Researcher: The target is a MIP18 family-like domain-containing protein from the TACK group: MSGENDVKEKIIQVLREVYDPEIPVNVYDLGLIYGIDVDQEGNVKIEMTLTAVGCPLAGMIAYRVEEAIKENVPEAKKVDIKIVWDPPWTPERITPEGREILRKVFGYDVVEKWMEHYRK

The starting design is a 70-residue minibinder: PSPEAREQIRVYQELVRITERQIRETIRIMNKRRREGRASGEEERQFLEEIRRFERFIRRYQRKIARLRQ

Backbone model:
Amino acid sequence: MSGENDVKEKIIQVLREVYDPEIPVNVYDLGLIYGIDVDQEGNVKIEMTLTAVGCPLAGMIAYRVEEAIKENVPEAKKVDIKIVWDPPWTPERITPEGREILRKVFGYDVVEKWMEHYRK
Amino acid sequence: PSPEAREQIRVYQELVRITERQIRETIRIMNKRRREGRASGEEERQFLEEIRRFERFIRRYQRKIARLRQ
Repeated sequence: MSGENDVKEKIIQVLREVYDPEIPVNVYDLGLIYGIDVDQEGNVKIEMTLTAVGCPLAGMIAYRVEEAIKENVPEAKKVDIKIVWDPPWTPERITPEGREILRKVFGYDVVEKWMEHYRK
Repeated sequence: PSPEAREQIRVYQELVRITERQIRETIRIMNKRRREGRASGEEERQFLEEIRRFERFIRRYQRKIARLRQ
């Protein structure tokens, strides 16, 4: 099974190069990726979300993710990006790396402040 | 500038490079879809809006760099 795991890891590395246009963090570390499925035939299915329901750029971000994978992961023969809204995204999904990026950009732990808002 | 300010400048400089790459890739995809006859006017407006958002981030980072160099 190592070959499929290797392809999945390549996909994750590519996703870290695709940035959200509203929050200056890549889509993986922002916690937008809900699932990555790779089969033995090179069919890739990605479930992802966005930080706000009804974002008008959802299709554009999906295109950028799809193209980035196709161009940088030769094992990915077919790429299907599905935008899902359930469960809704929360700042809790931001990875430790994403939190550090945001802390450097904003000068404080902005994720902590966002989490306080979500708990209310 | 202080060592802390120099490190922060490096962070913003890297973010500028990353964001410039996002713009280049978005333009490339938009042009590819146009050449393949798959683009619509609405789709192109959305690509351009995404580019404008990235450009605003670059300007923000450049202002922060300039301030730190004072």

How does it sit?

Modeller: All structures and binding outcomes here are computed predictions, not measurements. Two binder helices lie against the target. The first runs from the target's K104 and V105, past its Y19 loop, to its helix bearing Y63, R64 and E67. The second returns across the target's M60 and L57 to the loop around P21.

Researcher: After K32Y, does the binder hold the target more or less avidly?

Modeller: Far less avidly, the prediction says. K32, on the first helix, forms a salt bridge with the target's E67, whereas the mutant has no reliable bound arrangement. Tyrosine offers that carboxylate no positive charge, and its ring may also fit poorly. The starting design remains the parent sequence.

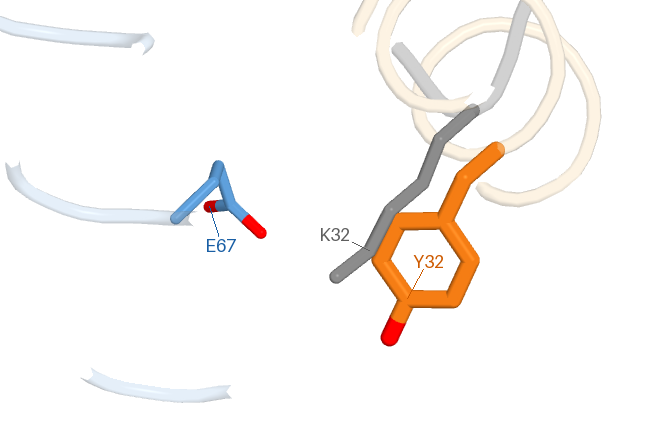
K32Y beside target E67, with the old side chain gray, the new one orange and the target's residue blue. These views use one predicted model apiece and draw its polar contacts as dashes; some don't hold up in repeat predictions, and the text doesn't count them.

Researcher: Would you keep the R33N mutant or drop it?

Modeller: Drop it; predicted binding suffers badly. R33, on the first helix, lies against the target's Y63 and hydrogen-bonds to it. With asparagine, the binder cannot be placed with confidence. Asparagine can form hydrogen bonds too, but is probably too short to cover the ring.

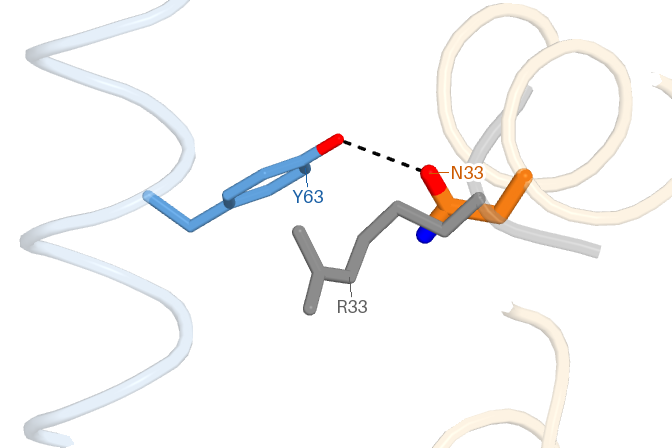
R33N beside target Y63.

Researcher: Does I18W favour binding or disfavour it?

Modeller: It strongly disfavours modelled binding, so isoleucine stays. I18 makes a compact hydrophobic contact from the first helix to the target's Y19. The mutant finds no convincing position, perhaps because the much larger indole cannot fit beside that tyrosine.

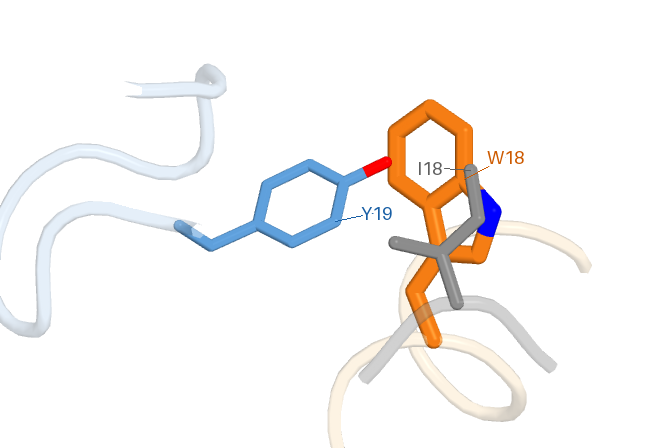
I18W beside target Y19.

Researcher: Is it true that F54A would leave binding unaffected?

Modeller: No, binding is expected to drop sharply. From the second helix, F54 covers the target's Y19, D20 and P21 and reaches its R64. With alanine, the binder's placement becomes uncertain. A methyl group probably leaves a hollow where the ring spanned the target's loop and helix. The parent sequence keeps F54.

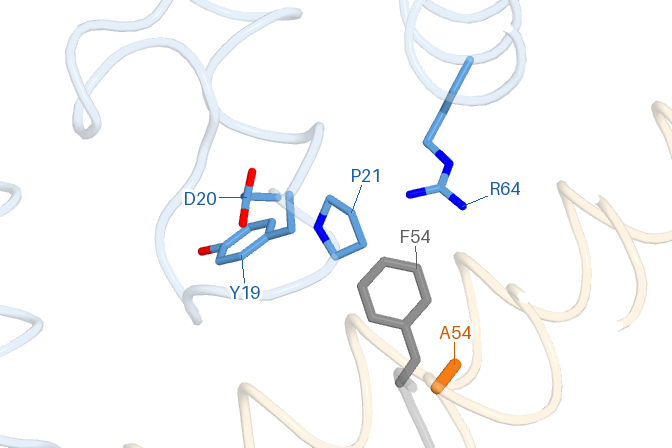
F54A with target Y19, D20, P21 and R64.

Researcher: True or false: Q22W strengthens binding.

Modeller: False; predicted binding gets much weaker, and the swap is discarded. Q22, on the first helix, hydrogen-bonds to the backbone of the target's E17 and Y19, and to its R64, while resting against V18 and Y19. The mutant has no dependable fit. Glutamine's amide both donates and accepts hydrogen bonds, a role that a bulky indole presumably cannot fill.

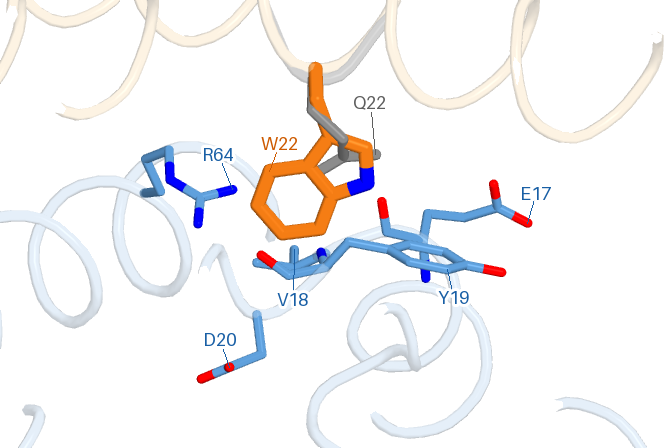
Q22W laid onto the parent's pose, with target E17, V18, Y19, D20 and R64.

Researcher: After F47Y/Y61D, is binding more or less avid?

Modeller: Much less avid, as modelled, so neither swap is kept. On the second helix, F47 leans on the target's M60, while Y61 only grazes the target's P24 and V105. No clear complex emerges for the mutant. A hydroxyl may be unwelcome beside methionine, or aspartate may destabilise the helix, but the pair doesn't reveal which matters.

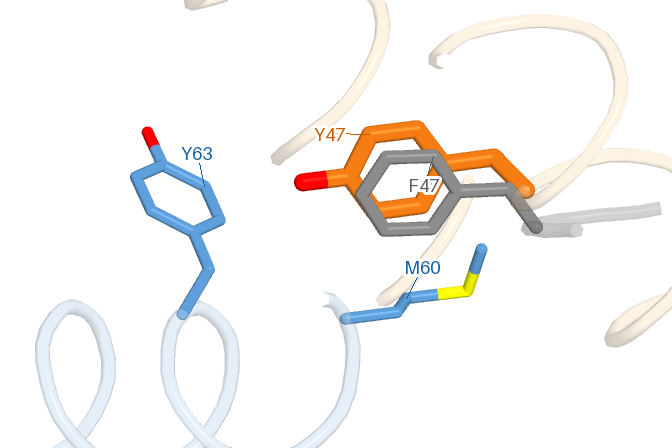
F47Y with target M60 and Y63.

Researcher: Would you keep V11F or drop it?

Modeller: Keep it; predicted binding improves, and this becomes the parent sequence. V11, on the first helix, touches the target's K104. Phenylalanine retains that contact and reaches V105 too, while the binder's R60 now meets the target's F106. The larger ring seems to cover more of this patch, where the lysine's hydrocarbon stem and the valine offer nonpolar surface.

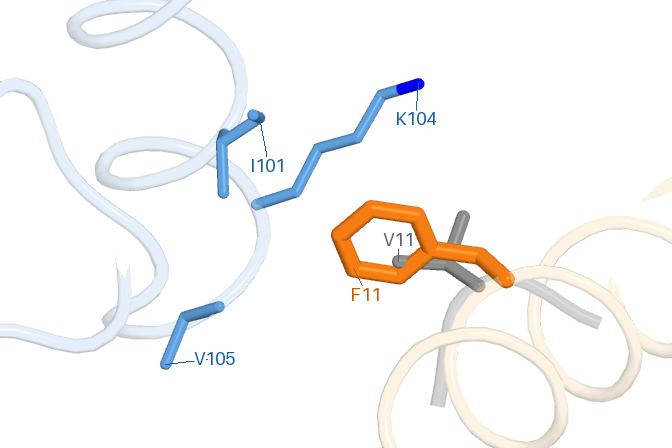
V11F with target I101, K104 and V105.

Researcher: Does E43Y favour binding or disfavour it?

Modeller: Neither, by the prediction. E43, on the second helix, rests against the target's M60 and Y63, but tyrosine contacts only M60. The binder also loses R33's hydrogen bond and F47's contact with target Y63, and F57's contact with target E22. These losses don't explain the unchanged outcome. The parent sequence keeps E43.

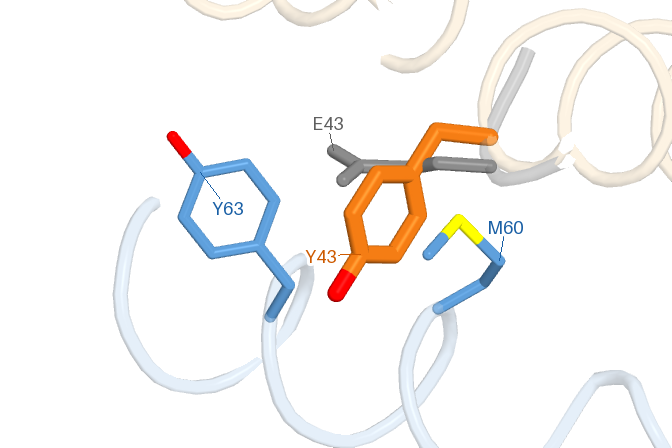
E43Y with target M60 and Y63.

Researcher: Is it true that F57K would leave binding unaffected?

Modeller: No, computed binding falls steeply, so F57 stays. Its ring extends from the second helix onto the target's E22 and P24, and the lysine mutant has no well-defined place on the target. Although lysine might seem a partner for E22, this loop appears to prefer a broad nonpolar face against its proline.

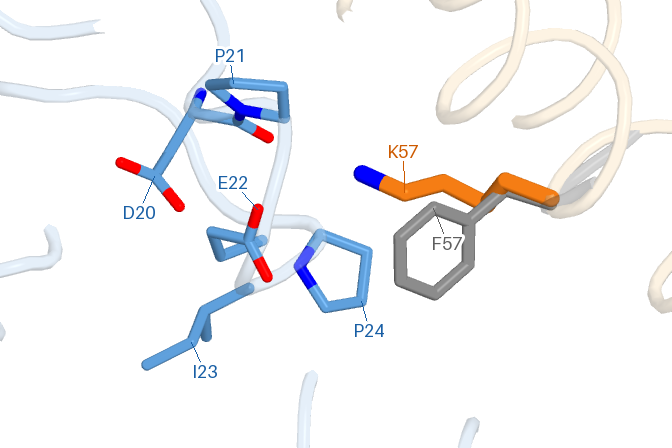
F57K laid onto the parent's pose, with target D20, P21, E22, I23 and P24.

Researcher: True or false: R33I strengthens binding.

Modeller: False; binding is predicted to weaken, and arginine is retained. Isoleucine still touches the target's Y63 but cannot hydrogen-bond to it, and the binder's E49 loses contact with target L57. Together with R33N, this suggests that nonpolar contact does part of the job, while arginine's long stem and polar tip suit the tyrosine better.

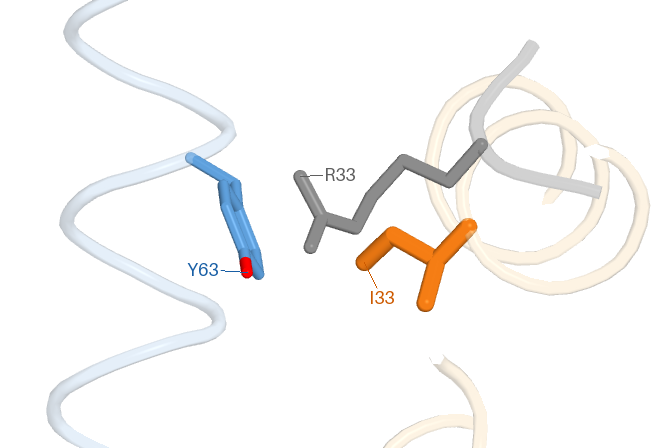
R33I beside target Y63.

Researcher: After Q46I/K64I, does the binder hold on more or less avidly?

Modeller: Less avidly, as computed, so the parent sequence stands. Both positions are on the second helix. Q46 hydrogen-bonds to the backbone of target P56 and touches M60; isoleucine instead rests on P56 and L57 without that bond. Binder position 64 merely brushes target V105 either way. The binder's F11, F47 and E49 also lose their respective contacts with target V105, Y63 and L57. The missing hydrogen bond is a plausible cause, though neither swap is isolated.

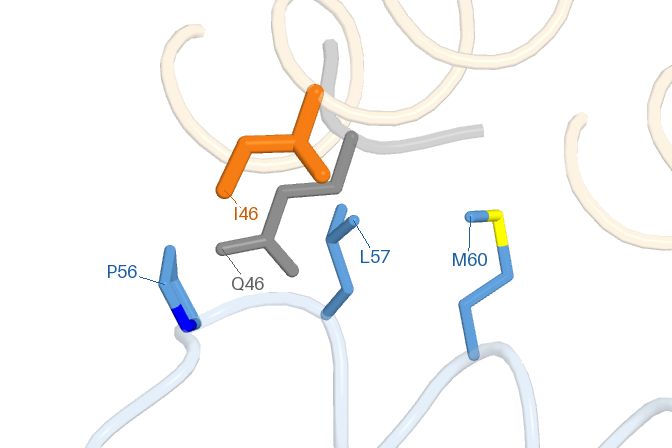
Q46I with target P56, L57 and M60.

Researcher: Would you keep the R21E/Q46G mutant or drop it?

Modeller: Drop it; modelled binding suffers heavily. R21, on the first helix, forms a salt bridge with the target's E17, whereas glutamate carries the same charge as E17 and finds no lasting partner. Glycine at 46 gives up the bond to target P56, scarcely reaches L57 and M60, and tends to loosen helices. Either swap, or both, could be responsible.

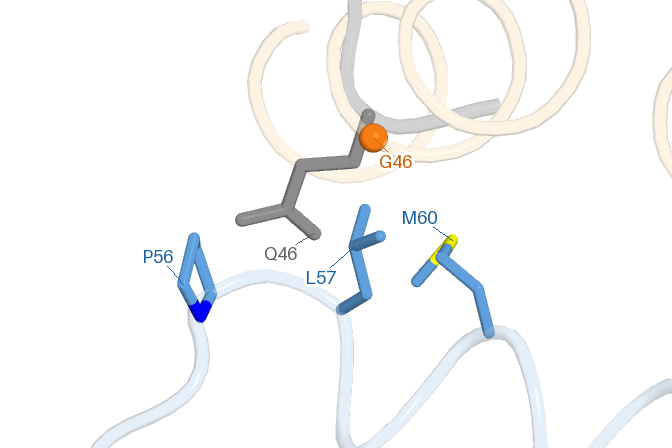
Q46G with target P56, L57 and M60.

Researcher: Does E50M favour binding or disfavour it?

Modeller: It greatly favours predicted binding, and joins V11F in the parent sequence. E50, on the second helix, touches the target's P21 and L57 and forms a salt bridge with its R64. Methionine gives up R64, keeps P21 and L57, and adds the target's M60 and I61. Target R64 now hydrogen-bonds to the binder's T26 and parts from F54. A flexible nonpolar chain probably suits this largely hydrophobic pocket better than a carboxylate, even one with a charged partner.

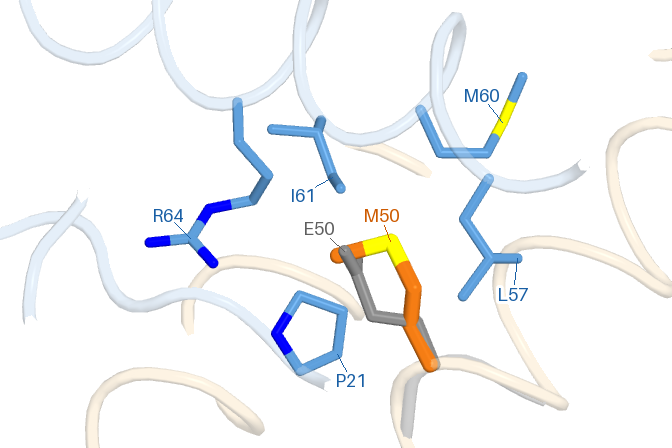
E50M with target P21, L57, M60, I61 and R64.

Researcher: Is it true that F54I/R60L would leave binding unaffected?

Modeller: No, a large drop is predicted, and both swaps are set aside. In the parent sequence, F54 covers the target's Y19, D20 and P21, while R60, further along the second helix, only skims target F106. The mutant's docking is unresolved. Given F54A, I suspect that branched isoleucine cannot replace the flat ring, though R60L may contribute.

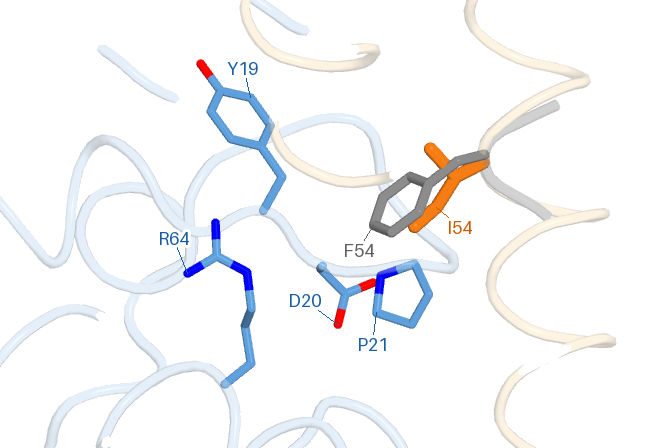
F54I with target Y19, D20, P21 and R64.

Researcher: True or false: Y12F/R60M strengthens binding.

Modeller: True, computed binding improves, and both swaps enter the parent sequence. Y12, on the first helix, hydrogen-bonds to the backbone of target K104 in the parent; phenylalanine lacks the hydroxyl and settles against V105. Binder position 60 trades a glancing contact with target F106 for one with V105. The binder's F11 also gains target I101, and F57 gains target P21 and I23. Broader hydrophobic contact may outweigh the lost bond, but the credit belongs to the pair.

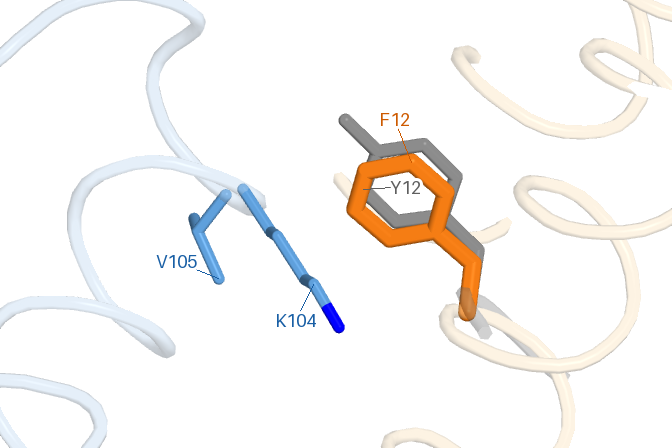
Y12F with target K104 and V105.

Researcher: After I29Y, is binding more or less avid?

Modeller: Far less avid in the prediction, so I29 stays. From the first helix it fits against the target's Y63, R64 and E67. Tyrosine contacts the target's M60 and Y63 instead, and the binder shifts. Its Q22 loses the hydrogen bonds to target E17, Y19 and R64. New contacts from binder R21, E25 and K32, to target E17, R64 and Y63 respectively, apparently don't compensate. The ring is probably too large for the original seat.

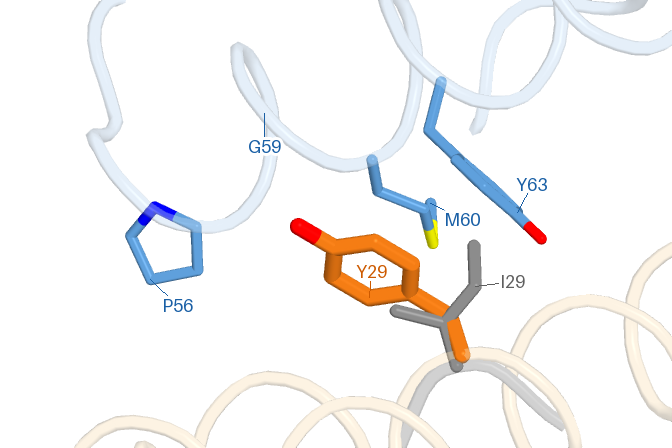
I29Y with the parent laid onto the new pose, showing target P56, G59, M60 and Y63.

Researcher: Which design comes out best overall?

Modeller: The one carrying V11F/Y12F/E50M/R60M, which has a confidently modelled interface and is predicted to bind far better than the start: PSPEAREQIRFFQELVRITERQIRETIRIMNKRRREGRASGEEERQFLEMIRRFERFIRMYQRKIARLRQ

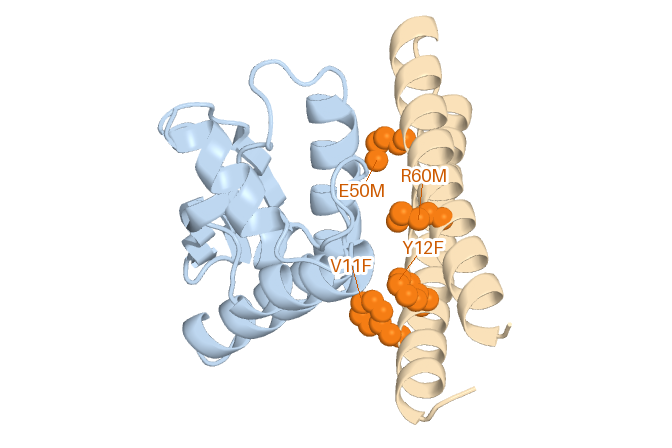
The whole final complex, target pale blue and binder pale orange, with side chains that differ from the start as orange spheres.

Researcher: What does this target want from a binder?

Modeller: The predictions favour hydrophobic side chains matched to the space available. Binder position 50 suits methionine, in the pocket of target P21, L57, M60 and I61. Phenylalanines at 54 and 57 cover the target's loop from Y19 to P24. Another at 11 covers the target's I101, K104 and V105, with binder F12 and M60 favoured as a pair.

They also favour keeping particular polar residues on the binder: Q22 for the target's loop backbone and R64, K32 for its E67, and R33 for its Y63. Binder R21, Q46 and F47 look worth retaining, though that evidence comes from paired swaps. On the binder, the predictions argue against large rings at 18, 22, 29 and 32, shortening R33, or removing the rings at 54 and 57.